# Designing a minibinder for a Microbulbifer immunity protein

The target is a contact-dependent growth inhibition system immunity protein from Microbulbifer.

Target sequence: MNKKYPALFNLLAGSFYQCWYEYDHRSSDEILYDSISQSTDEEIFLALKEVEKIISSAGSDADFGKILGRDIGCNYNPSDDGLSNLDWLLKVKRVLEERRKENGQVHK

Starting binder: SEEEEEEEIEAKIEILFAKIDEAIEMMESNVKKLYKSKSEKEKEELREQIKELKKKVRQLYREIFYLQ

Nothing here is measured: every structure and every effect on binding is a computed prediction.

## Round 1: Val31Lys

The first baseline is the starting binder, which has no reliable placement on the target, so its Val31, in helix 1, has no known partner. Is the Val31Lys variant predicted to bind worse?

Prediction: No, better, and it becomes the baseline. Lys31 forms a salt bridge with target Glu22, hydrogen bonds to that residue's backbone and rests on target Tyr23. Its long, positively charged side chain probably supplies an anchor that valine cannot.

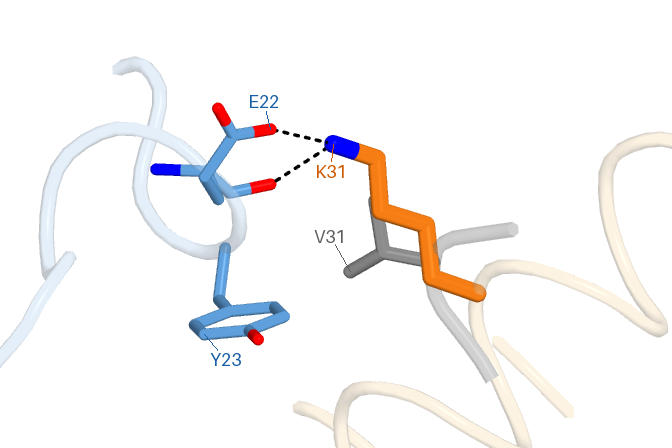
Val31Lys beside target Glu22 and Tyr23, with the old side chain gray, the new one orange and target residues blue. The close-ups each come from a single predicted structure, whose polar contacts are dashed; a bond that most other predictions lack is treated as absent in the text.

## Round 2: Phe17Lys/Lys31Arg

In the binder's helix 1, Phe17 lies against target Phe9, while Lys31 holds target Glu22 and Tyr23. Does this variant at least match the baseline?

Prediction: No, it falls far short and is dropped. The binder has no dependable pose. Lysine may be a poor neighbor for the target's aromatic ring, or arginine may fit the anchor site badly.

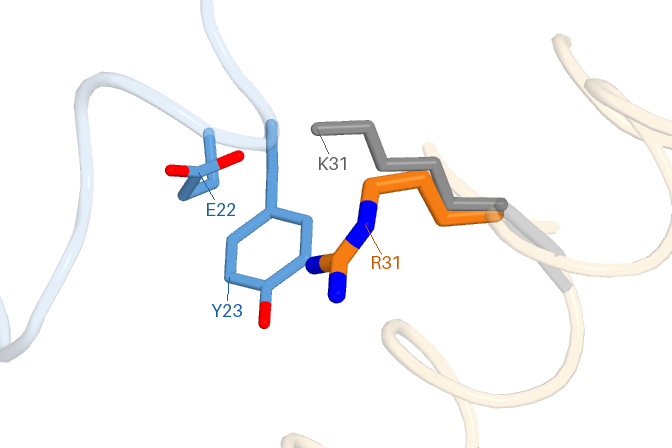
Lys31Arg near target Glu22 and Tyr23, with the variant laid onto the baseline's pose.

## Round 3: Lys31Arg/Tyr66Leu

The same Lys31 replacement now accompanies one at binder Tyr66, in helix 2, which touches and hydrogen bonds to target Glu43. Does the pair help, hurt or do nothing?

Prediction: It hurts badly, and the baseline stays. The pose is again uncertain. Leucine cannot make tyrosine's hydrogen bond, but Arg31, shared with the previous round, is also a suspect.

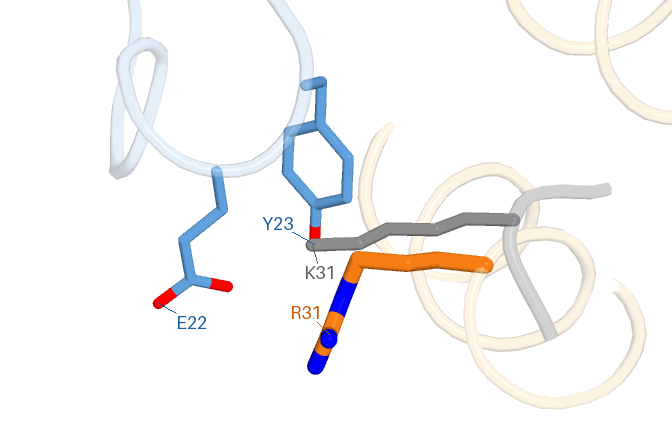
Lys31Arg with target Glu22 and Tyr23.

## Round 4: Tyr61Met/Phe65Leu

On binder helix 2, Tyr61 covers target Phe9, Ala13 and Gly14, and Phe65 covers target Pro6, Ala7 and Asn10. Is this variant expected to bind worse than the baseline?

Prediction: Yes, far worse, so it is discarded. No convincing placement remains. Both new side chains are hydrophobic, which suggests that this target helix needs the breadth of a ring at one position or both.

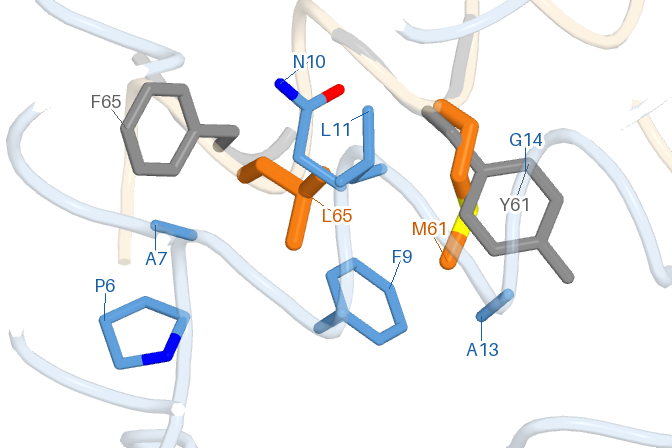
Tyr61Met/Phe65Leu laid onto the baseline's pose, near target Pro6, Phe9, Asn10, Ala13 and Gly14.

## Round 5: Glu28Lys/Lys54Gln

Binder Glu28, in helix 1, touches target Tyr23. Binder Lys54, in helix 2, contacts target Tyr23 and Asp24, hydrogen bonding to the former's backbone and forming a salt bridge with the latter. Is the variant at least as good as the baseline?

Prediction: Yes, it surpasses it and takes its place. Lys28 still touches target Tyr23. Gln54 keeps the backbone bond and trades the salt bridge for a hydrogen bond to target Tyr17. That bond may help, as may a positive Lys28 facing this acidic stretch.

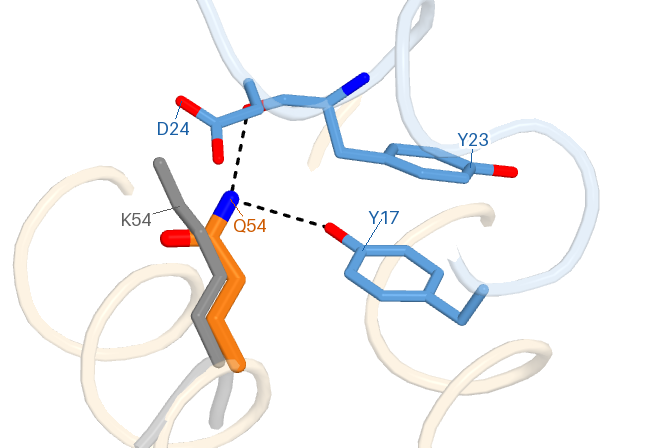
Lys54Gln among target Tyr17, Tyr23 and Asp24.

## Round 6: Arg58Lys

Arg58, in binder helix 2, hydrogen bonds to target Asn10, including its backbone, and lies against target Gly14. Is lysine here helpful, harmful or neutral?

Prediction: Harmful, so Arg58 stays. Lys58 only grazes target Gly14, Ser15 and Gln38. Binder Phe65 also loses contact with target Ala7, and binder Tyr66 stops packing against target Glu43. The charge is unchanged, so arginine's reach and branched hydrogen-bonding tip probably matter.

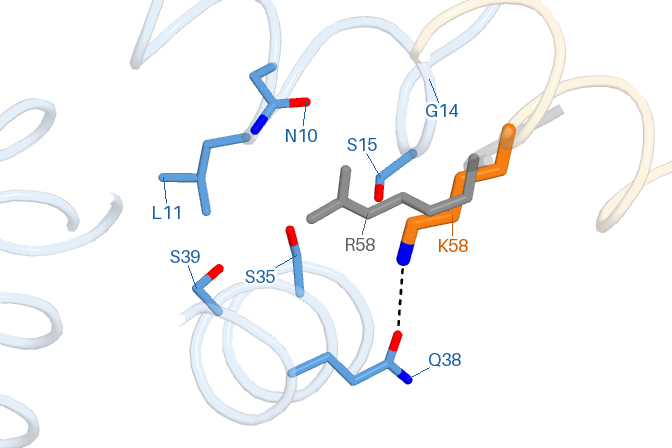
Arg58Lys near target Asn10, Gly14, Ser15 and Gln38.

## Round 7: Gln54Ala/Phe65His

Binder Gln54 hydrogen bonds to target Tyr17 and the Tyr23 backbone, while binder Phe65 sits on target Pro6, Ala7 and Asn10. Does predicted binding fall below the baseline's?

Prediction: Yes, far below, and the pair is dropped. Ala54 touches target Tyr17 without hydrogen bonding, and His65 meets target Phe9 and Asn10 but leaves Pro6 and Ala7. Binder Ile24 and Tyr66 lose target Tyr17 and Glu43, respectively. Either the missing amide or the smaller, more polar ring could be responsible.

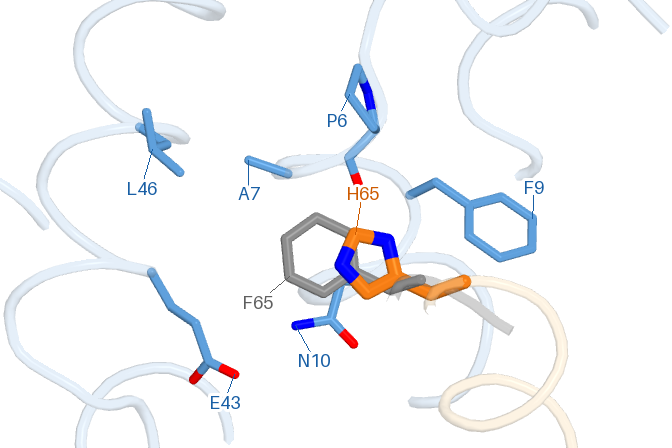
Phe65His near target Pro6, Ala7, Phe9 and Asn10.

## Round 8: Leu46Ala/Phe65Tyr

Binder Leu46, in helix 2, has no lasting target contact, and Phe65 again starts on target Pro6, Ala7 and Asn10. Can this variant equal the baseline?

Prediction: Yes, it exceeds it, and both replacements are kept. Ala46 stays off the interface, while Tyr65 covers target Pro6, Phe9 and Asn10. Binder Phe17 loses target Phe9, and binder Tyr66 loses target Glu43. Tyrosine may fit this patch better, though alanine's tendency to form helices could also contribute.

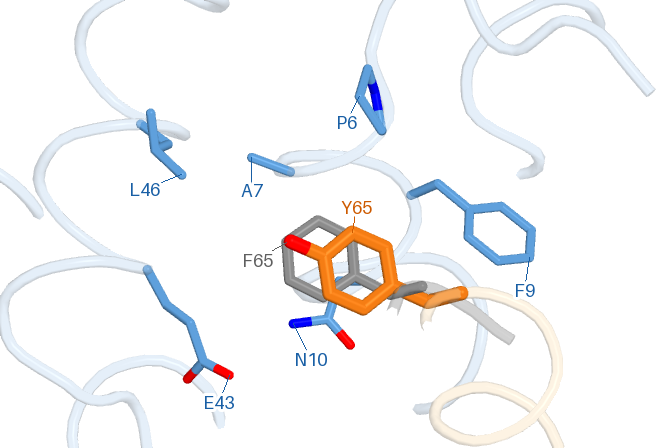
Phe65Tyr near target Pro6, Ala7, Phe9 and Asn10.

## Round 9: Lys28Gln/Arg62Ile/Gln68Asn

Binder Lys28 touches target Tyr23, Arg62 in helix 2 forms a salt bridge with target Glu43, and the binder's terminal Gln68 touches target Lys3. Do these replacements help, hurt or make no difference?

Prediction: They hurt greatly, and none is kept. The binder lacks a settled pose. Isoleucine cannot form the salt bridge, a plausible cause, though the other replacements may share the blame.

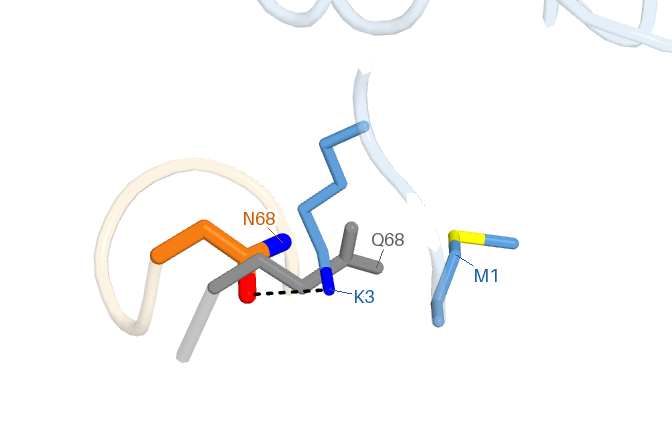
Gln68Asn near target Met1 and Lys3.

## Round 10: Phe17Tyr

Binder Phe17 now has no consistent target contact. Is the tyrosine variant predicted to be weaker than the baseline?

Prediction: No, stronger, and it is the new baseline. Binder Tyr17 brushes target Phe9, and binder Arg58 gains contact with target Gly14. A ring with a polar tip may suit the interface's edge, but such light contacts explain little.

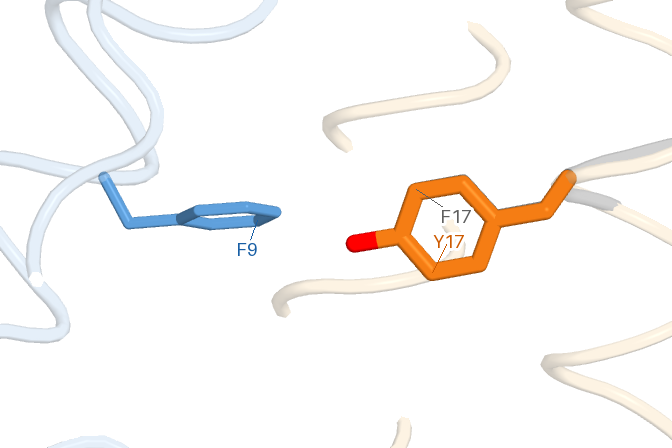
Binder Phe17Tyr beside target Phe9.

## Round 11: Gln54Val/Ile64Phe

Binder Gln54 rests on target Tyr17 and hydrogen bonds to it and to the target's Tyr23 backbone. Binder Ile64, in helix 2, meets target Phe9. Does the variant hold the baseline's level?

Prediction: No, it falls well short and is set aside. Its placement is unreliable. Valine, like alanine earlier, lacks glutamine's hydrogen-bonding group, and phenylalanine may also crowd target Phe9.

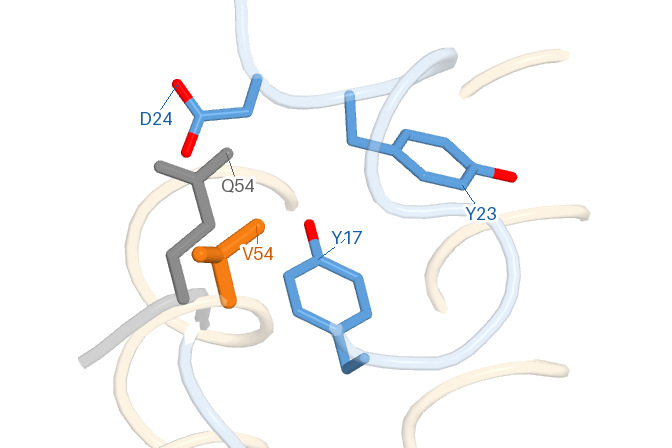
Gln54Val among target Tyr17, Tyr23 and Asp24.

## Round 12: Asp21Asn/Gln54Leu/Val57Trp

Binder Asp21, in helix 1, has no steady partner. Gln54 has the contacts just described, and its helix 2 neighbor Val57 touches target Tyr17. Is the combination a gain, a loss or neutral?

Prediction: A large loss, leaving the baseline unchanged. No trustworthy pose emerges. Tryptophan may be too bulky here. Every nonpolar replacement at position 54 has also fared badly, though always alongside other changes.

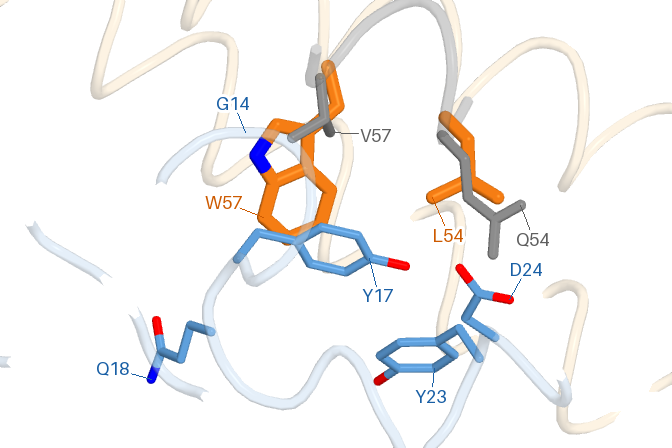
Val57Trp/Gln54Leu laid onto the baseline's pose, near target Tyr17, Gln18, Tyr23 and Asp24.

## Round 13: Ile64Val/Tyr65Phe

Binder Ile64 touches target Phe9, and binder Tyr65 covers target Pro6, Phe9 and Asn10. Is modelled binding worse with both side chains trimmed?

Prediction: Yes, much worse, so neither change is kept. Both new residues retain the same partners, so the contacts do not explain the drop. Slightly smaller side chains may fill the space less snugly.

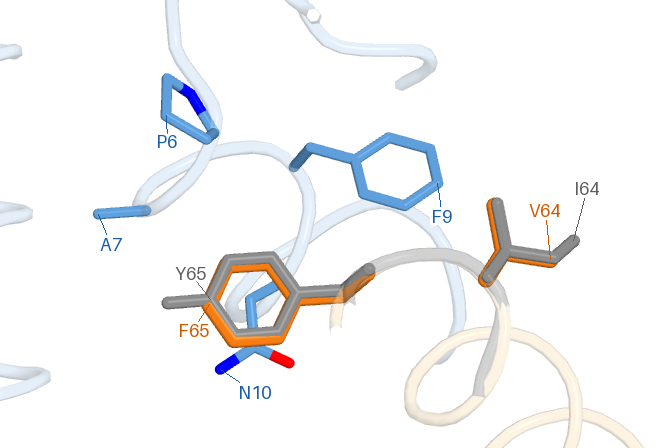
Tyr65Phe/Ile64Val near target Pro6, Ala7, Phe9 and Asn10.

## Round 14: Arg62His

Binder Arg62 now hydrogen bonds to target Asn10 as well as forming its salt bridge with target Glu43. Does histidine do at least as well?

Prediction: No, it falls far short, and Arg62 remains. His62 keeps the hydrogen bond but loses the salt bridge. Histidine is shorter and usually uncharged, so this single replacement points to the charge pairing as important, consistent with round 9.

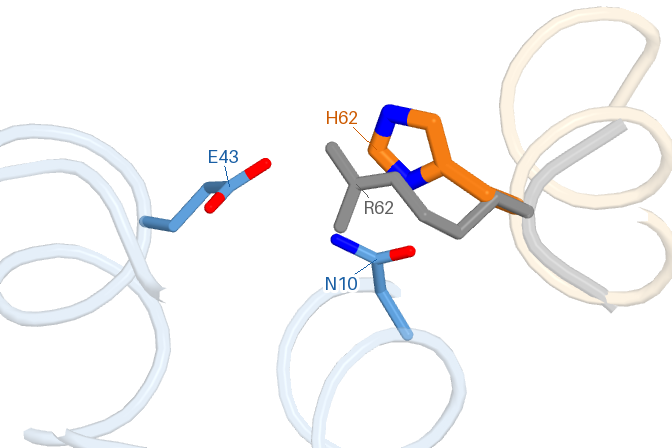
Arg62His with target Asn10 and Glu43.

## Round 15: Met27Leu

Met27, in binder helix 1, nestles against target Tyr17 and Tyr23. Does leucine help, hurt or leave things level?

Prediction: It hurts severely, and Met27 stays. Leu27 touches the same tyrosines, so the contacts offer no explanation. Methionine's flexible, unbranched chain may follow the rings more closely.

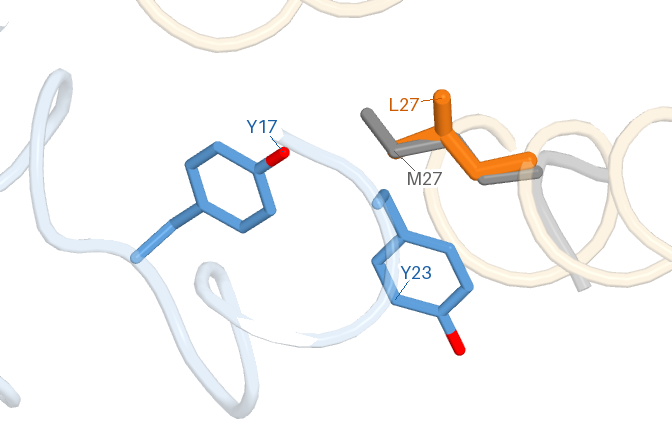
Met27Leu against target Tyr17 and Tyr23.

## Round 16: Tyr17Leu/Gln68Leu

Binder Tyr17 skims target Phe9, while binder Gln68 now touches target Met1 and Lys3. Is this variant expected to bind worse than the baseline?

Prediction: Yes, far worse, and it is dropped. Leu17 has no steady contact, while Leu68 meets target Lys3, Pro6 and Phe9. Binder Ile13 gains target Met1, but binder Lys28 loses target Tyr23. The new hydrophobic contacts may draw the binder away from a better fit.

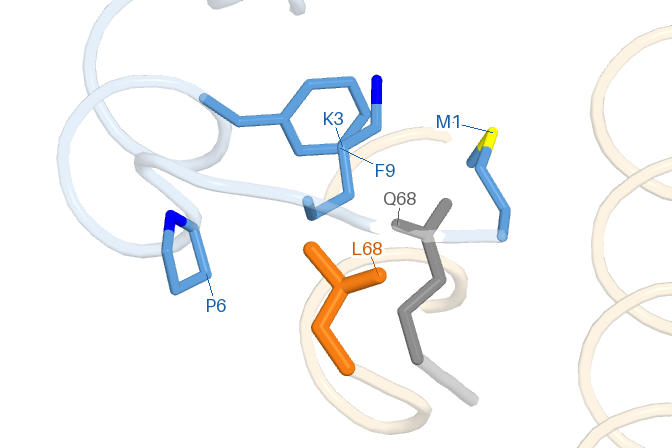
Gln68Leu near target Met1, Lys3, Pro6 and Phe9.

## Round 17: Glu5Lys/Ile13Val/Tyr35Glu

Binder Glu5, Ile13 and Tyr35 all lie in helix 1, without lasting target contacts. Does this variant at least match the baseline?

Prediction: Yes, it surpasses it, and all the replacements are kept. None of the new residues steadily touches the target. Binder Tyr66 regains its hydrogen bond to target Glu43, while binder Gln68 loses target Lys3. The benefit is probably indirect and cannot be assigned to any one replacement.

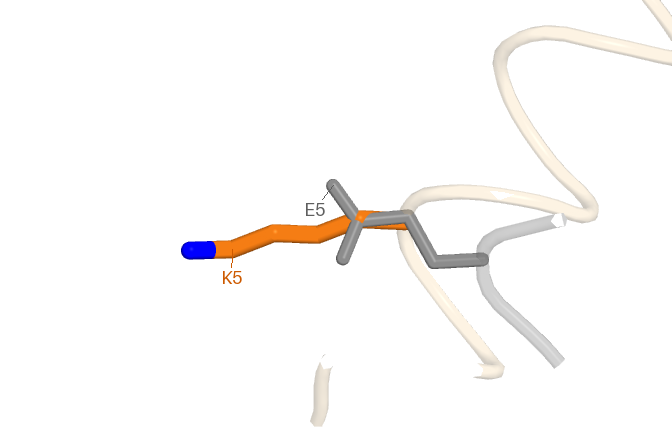
Glu5Lys, with no target residue close enough to be drawn.

## What this target wants

The best design comes from round 17. It has a confidently modelled interface and is predicted to bind far better than the start. It carries Glu5Lys/Ile13Val/Phe17Tyr/Glu28Lys/Val31Lys/Tyr35Glu/Leu46Ala/Lys54Gln/Phe65Tyr.

Final binder: SEEEKEEEIEAKVEILYAKIDEAIEMMKSNKKKLEKSKSEKEKEEAREQIKELQKKVRQLYREIYYLQ

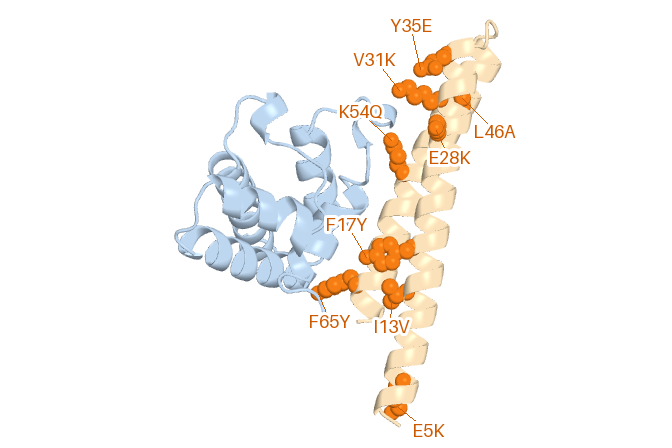
The final complex, with the target pale blue, the binder pale orange and side chains that differ from the start as orange spheres.

Around target Tyr17 and Tyr23, the predictions favor close packing from binder Ile24, Met27, Lys28 and Val57. They also favor polar anchors there: binder Lys31 bonding to the target's Glu22 backbone, and binder Gln54 to target Tyr17 and the Tyr23 backbone.

Along the target helix from Pro6 to Gly14, they favor broad rings at binder Tyr61 and Tyr65, with Ile64 against target Phe9 and tyrosine at binder position 17 nearby. Binder Arg62 and Tyr66 engage target Glu43 through a salt bridge and a hydrogen bond, while binder Arg58 ends up bonded to the target's Ser35 backbone.

The clearest things to avoid, each predicted to be costly on its own, are Met27Leu, Arg62His and, less severely, Arg58Lys. Combined replacements also argue, less firmly, against arginine at binder position 31, nonpolar residues at 54, smaller side chains at 61, 64 and 65, and bulky rings at 57 and 64.